A leucine with arginines on either side marks the site on this target, a transcriptional regulator from Actinomycetes. An 88-residue minibinder faces it with its second and third helices.

Target sequence: MPAALSELAGPKHSPVRLPLHLAWSGLTTFDLDQPRLRMSYYRIVLAEAQHDDLVQYLNRGLLISLWPTLRTLISRDVREVWERSFDELAHSAQAAA

Starting binder: GYEEMKREFERLEKEYEEVDKEAKRLGVDPELVERAEFYFYSLEMMVKFFQETDDEEDKRELERFFFKQAPELKRVLEELRRLIEEAQ

Backbone model:
């Protein structure tokens, strides 16, 4: 886990290629300007990524903006780790409730 | 549950496909079209994840958020219909 969301300096715009260890679905390139692919990309990275991948592939602003929906599309274990680790995401979850 | 979510999603899917096609053809309000697309695919993913998860709390949260967000998609589609009408 990164120490702060500010460490998340990944891309905001397409295209982005995921390495094979993250691209098990077969799709390796994601156009982050398309809402469907952006959401799928975030679900994959949150579910599968290790520490270095998180910093490289996630963007702070996008993560926060997507979180109210994204948090419902990942497992409870993953969701709880992220919300426990970052007040910004826990706050976003409460505002959406 | 799943059947209610799927029924509502299928209803919205028919409306979404029609509106999305016409809005894009006419070049109507691309930002609002993108918002509809975000809501639509978000709802689709919720329906799919409901079937994939075995966690009852996940299912409860998915159903709650789905029915909170489905009206938002409906509202955006209604606005797009008005804009499509005005463009013709």
């Amino acid at each position: 886990m990164p120490a702060a969301l500010s460490e998340l300096a990944g891309p905001k715009h397409s295209p982005v290629r995921l390495p094979l260890h993250l691209a098990w679905s077969g799709l390796t390139t994601f156009d982050l300007d398309q809402p469907r692919l952006r959401m799928s990309y975030y679900r994959i990275v949150l579910a599968e990524a290790q520490h270095d991948d998180l910093v490289q592939y996630l963007n702070r602003g996008l993560l926060i903006s997507l979180w109210p929906t994204l948090r419902t599309l990942i497992s409870r274990d993953v969701r709880e780790v992220w919300e426990r680790s970052f007040d910004e995401l826990a706050h976003s979850a409460q505002a959406a409730a | 549950g799943y059947e209610e979510m799927k029924r509502e999603f299928e209803r919205l899917e028919k409306e979404y496909e029609e509106v999305d096609k016409e809005a894009k053809r006419l070049g109507v309000d691309p930002e609002l079209v993108e918002r509809a697309e975000f809501y639509f695919y978000s709802l689709e993913m919720m329906v799919k994840f409901f079937q994939e998860t075995d966690d009852e709390e996940d299912k409860r949260e998915l159903e709650r958020f789905f029915f909170k967000q489905a009206p938002e998609l409906k509202r955006v589609l209604e606005e797009l219909r008005r804009l499509i009408e005005e463009a013709q």

Every structure and outcome here is predicted by computation, and none is measured. Initially, binder M45, M46 and F49 surround that leucine, target L73, while acidic side chains pair with target R38, R71, R76 and R79. Each variant makes replacements in the incumbent, the best binder so far, and is compared with it.

## Variant 1: position 46

M46->W, in helix 2, ranks far worse. The methionine rests against target L73, whereas the variant has no reliable placement. A rigid indole may be too bulky here.

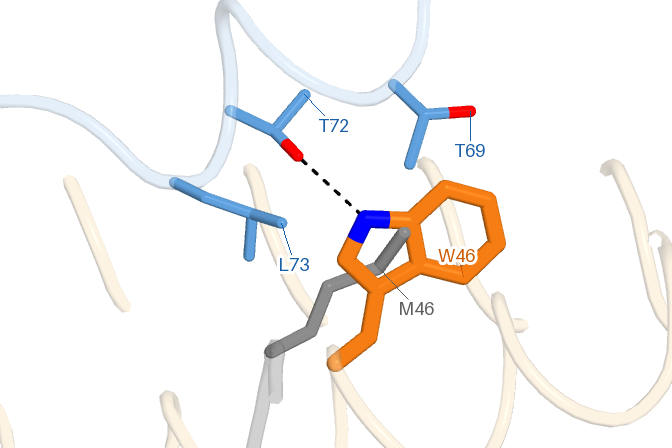
M46->W, with the old side chain gray, the new one orange, and target T69, T72 and L73 blue. In every panel, a dashed line is a polar contact in that particular model; some don't hold up in repeat predictions, and the text doesn't count them.

## Variant 2: positions 44, 61 and 64

E44->W, E61->Y and R64->S make binding far less likely, by the model. Removing R64 should ease repulsion from target R71, but E61's salt bridge to that arginine goes too, and peripheral position 44 gains bulk. No dependable complex emerges to separate these effects.

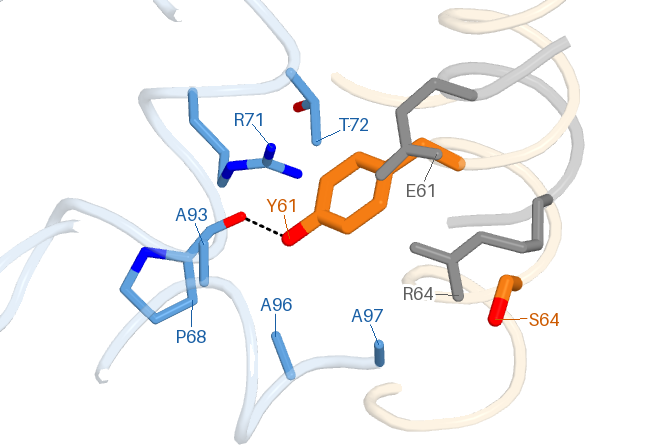
E61->Y and R64->S near target P68, R71 and A97.

## Variant 3: position 41

Y41->W ranks worse. Either helix 2 ring lies against target R36, and an unfavorable approach of binder R64 to target R71 disappears, so the contacts do not explain the decline.

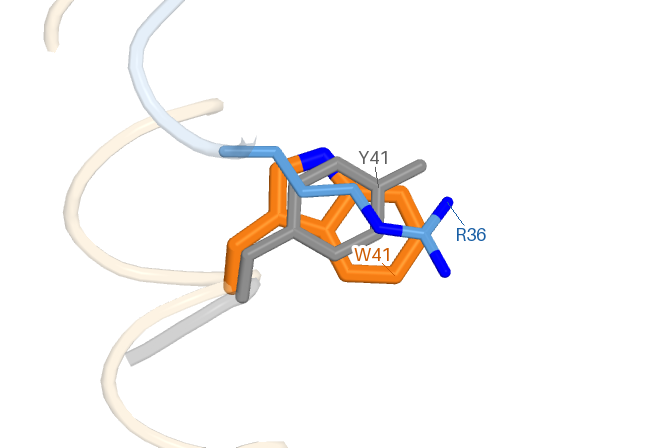
Y41->W beside target R36.

## Variant 4: positions 38, 44 and 55

Together, F38->Y, E44->I and D55->N rank far worse, with no convincing docking. A hydroxyl enters the nonpolar patch of target P35, M39 and L66, and the binder loop loses a charge that paired with target R76. Either could contribute, as could replacing E44, which only grazes target R36.

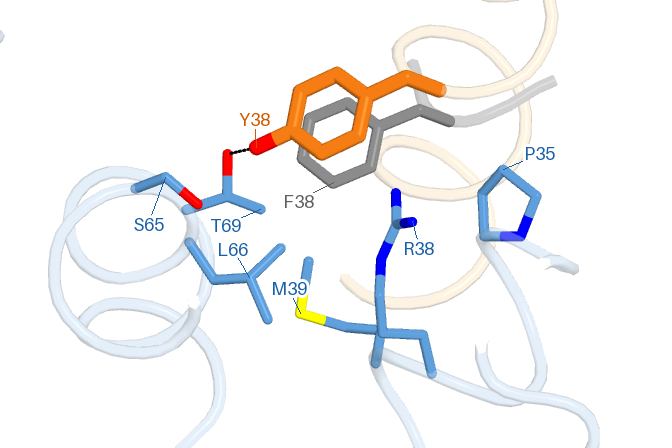
F38->Y among target P35, M39 and L66.

## Variant 5: positions 45, 46 and 49

With M45->Q, M46->Y and F49->S, the design ranks far worse. All three original residues touch target L73. Making them more polar probably dismantles the hydrophobic center, and the binder's position becomes uncertain.

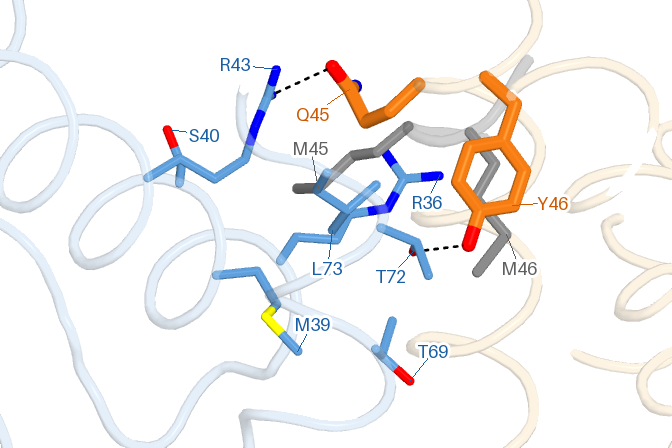
M45->Q and M46->Y with target R36, M39 and L73.

## Variant 6: position 49

F49->Y ranks better and becomes the incumbent. The ring keeps its contacts with target T72, L73 and I74 and adds a hydrogen bond to the backbone of target S75, while binder D55 settles against target R76. The hydroxyl apparently supplies a polar anchor without sacrificing packing.

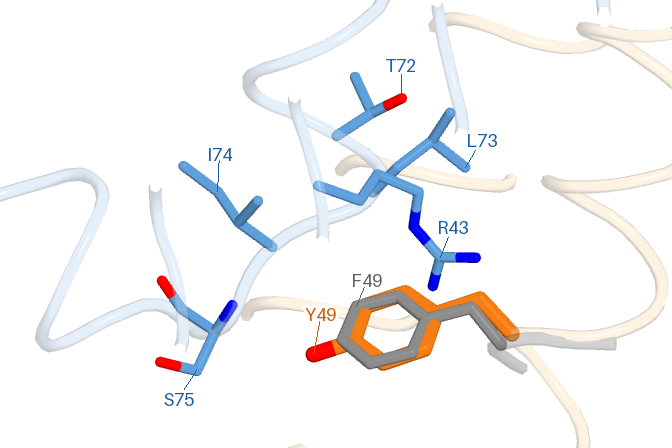
F49->Y with target T72, L73, I74 and S75.

## Variant 7: position 41

Y41->W, now alongside Y49, leaves the ranking essentially unchanged and is not kept. Contact with target R36 persists, while binder E34 loses touch with target P35. The larger ring alone offers no evident advantage.

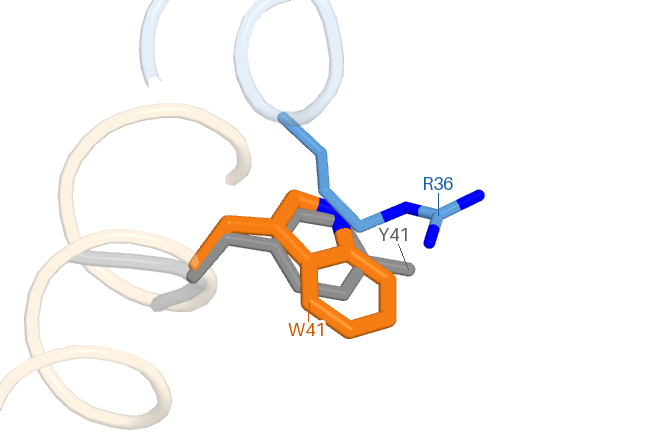
Y41->W next to target R36.

## Variant 8: positions 41, 49 and 65

By the model, Y41->W, Y49->R and F65->V make binding more likely, and all three are carried forward. W41 still meets target R36. R49 stays against target L73 and trades the S75 hydrogen bond for bonds to the target backbone at T72 and I74, which may offset its closeness to target R43 and R79. In helix 3, the smaller V65 retains target T72 but gives up P68 and T69. No single replacement can be credited.

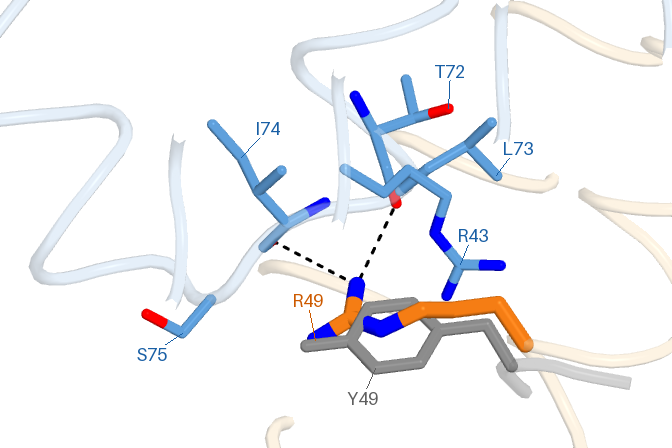
Y49->R amid target R43, T72, L73 and I74.

## Variant 9: positions 42, 57 and 69

The combination S42->V, E57->K and Q69->S ranks far worse. V42 preserves contact with target T69, but the short S69 loses glutamine's hydrogen bond to it, and K57 brings positive charge beside target R76. The binder shifts, breaking the salt bridge from its E34 to target R38. Repulsion and lost anchoring plausibly act together.

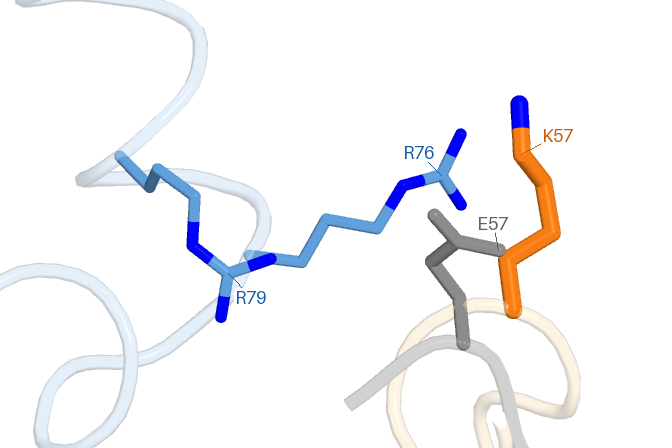
E57->K with target R76 and R79.

## Variant 10: positions 34, 38 and 45

E34->Y, F38->Y and M45->F rank better, giving a new incumbent. Y34 exchanges a salt bridge with target R38 for a hydrogen bond and leans on target P35. Y38 keeps target L66 and swaps M39 for P35, which binder E37 also reaches. F45 inherits methionine's partners, target R36, M39 and L73. Fuller coverage of the proline by helix 2 may help, though the replacements are not tested separately.

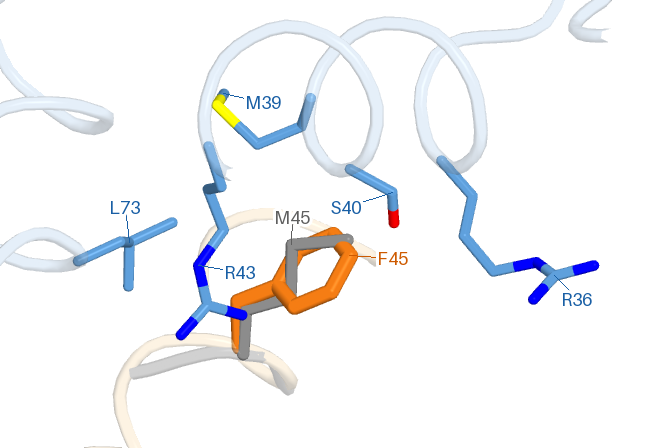
M45->F against target R36, M39 and L73.

## Variant 11: positions 37, 46 and 49

A design carrying E37->S, M46->R and R49->Y ranks far worse and cannot be placed reliably. Serine shortens a side chain that reached target P35. Tyrosine was accepted at 49 earlier, so suspicion falls more on R46, which puts a charge where methionine lightly brushes target T72 and L73.

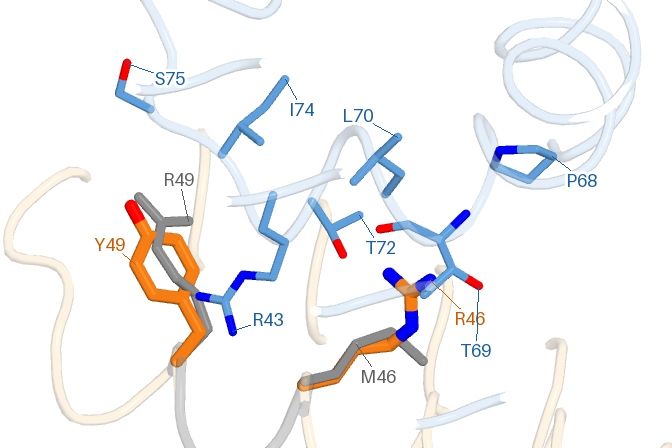
R49->Y and M46->R, overlaid on the incumbent's pose, with target R43, T72 and I74.

## Variant 12: positions 45, 57 and 61

After F45->K, E57->Y and E61->D, the model finds binding far less likely and offers no trustworthy arrangement. Lysine probably suits target M39 and L73 poorly, especially beside R36. Tyrosine also forfeits E57's salt bridge to target R76, and aspartate shortens the reach toward target R71.

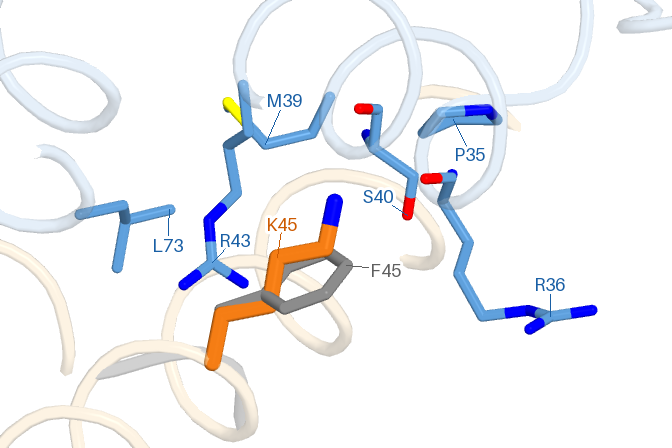
F45->K, superimposed on the incumbent's pose, with target R36, M39 and L73.

## Variant 13: position 58

D58->Y ranks far worse. This helix 3 aspartate forms a salt bridge with target R79, and its replacement alone leaves the complex unresolved. The lost charge, the added bulk or both may be responsible.

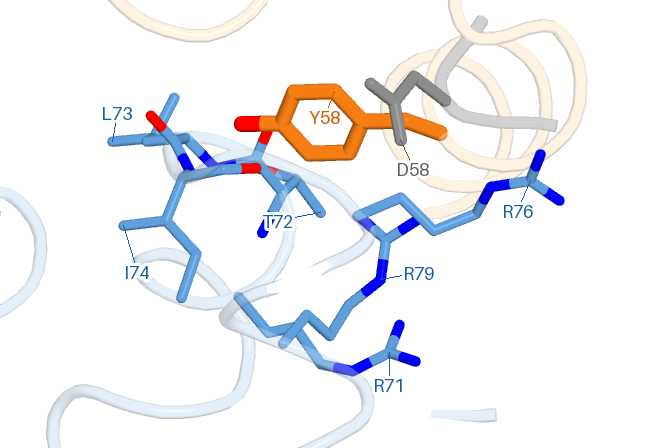
D58->Y, laid onto the incumbent's pose, near target R76 and R79.

## Variant 14: positions 46, 49 and 62

M46->Q, R49->Y and L62->V together rank far worse, without a credible docking. All three original residues adjoin target T72: M46 loosely, R49 through a backbone hydrogen bond and L62 through packing. Disturbing them at once may loosen the fit around that threonine.

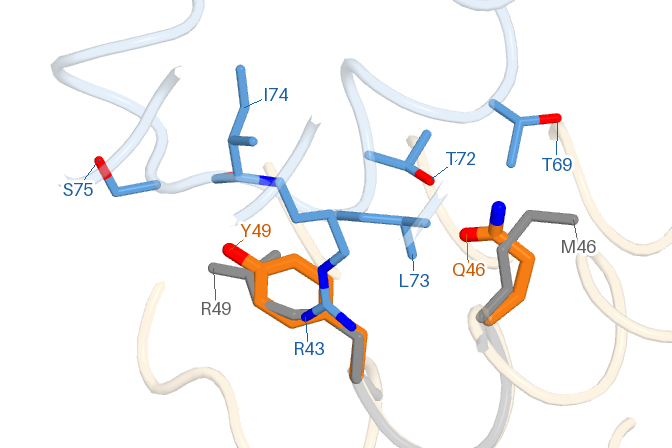
R49->Y and M46->Q, overlaid on the incumbent's pose, with target T72, L73 and I74.

## Variant 15: positions 37, 62 and 68

Binding is far less likely, by the model, with E37->A, L62->R and K68->R. The original residues touch target P35, T72 and A96, respectively, and the new contacts cannot be assigned. One plausible cost is exchanging a nonpolar leucine for positive charge near target R71 and R79.

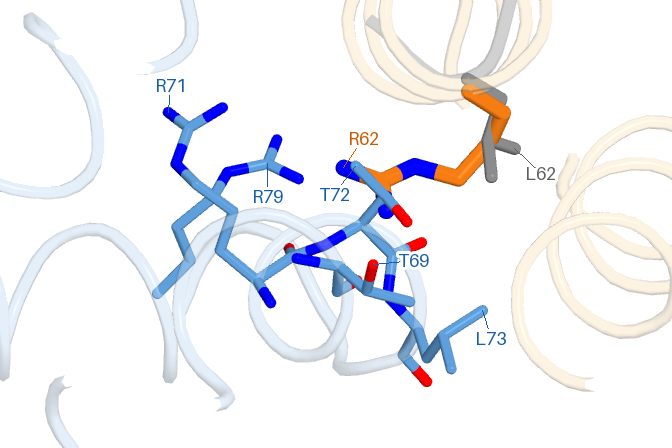
L62->R, set onto the incumbent's pose, with target R71, T72 and R79.

## Variant 16: positions 38, 49 and 57

Y38->R, R49->E and E57->R rank far worse, yielding no well-defined complex. The ring on target P35 and L66 is gone, glutamate cannot donate arginine's hydrogen bond to the target backbone, and R57 would face target R76. Any of these could account for the drop.

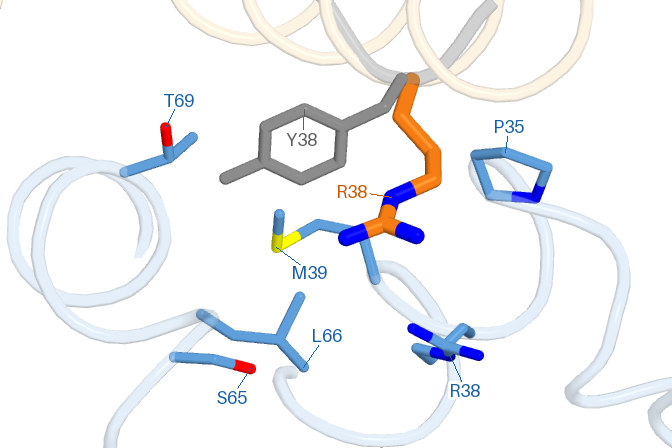
Y38->R, superimposed on the incumbent's pose, with target P35, R38 and L66.

## What the target wants

The best design is variant 10, which ranks far better than the start and has a confidently predicted interface. It carries E34->Y, F38->Y, Y41->W, M45->F, F49->R and F65->V.

Final binder: GYEEMKREFERLEKEYEEVDKEAKRLGVDPELVYRAEYYFWSLEFMVKRFQETDDEEDKRELERVFFKQAPELKRVLEELRRLIEEAQ

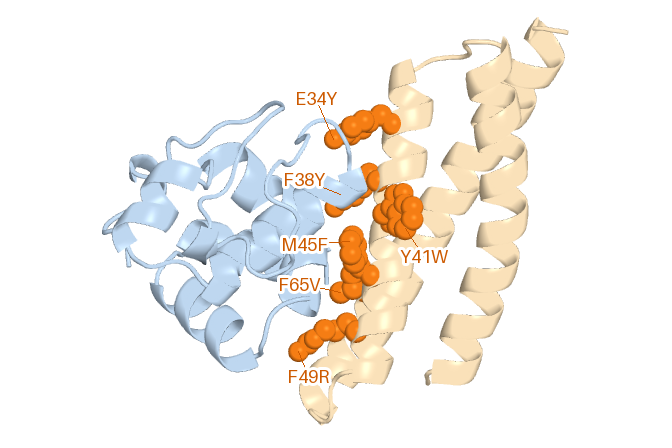
The final complex, with the target pale blue, the binder pale orange and the side chains changed from the start as orange spheres.

The predictions favor an aromatic face on binder helix 2, with positions 34 and 38 over target P35, 41 against R36, and 45 on M39 and L73. At binder position 49 they favor tyrosine or arginine, which both touch target L73 and hydrogen-bond to nearby backbone.

Along the binder's loop and helix 3, the favored designs keep acids at 55, 57, 58 and 61 for target R76, R79 and R71, with the clearest evidence for D58. They also keep nonpolar residues at 62 and 65 against target T72, and glutamine at 69 for target T69.

The predictions disfavor tryptophan at binder position 46, where every improved design retains methionine, and tyrosine at 58. Less certainly, since the replacements come in groups, they argue against polar side chains at 45 and 46 and positive charge at 38, 57 or 62.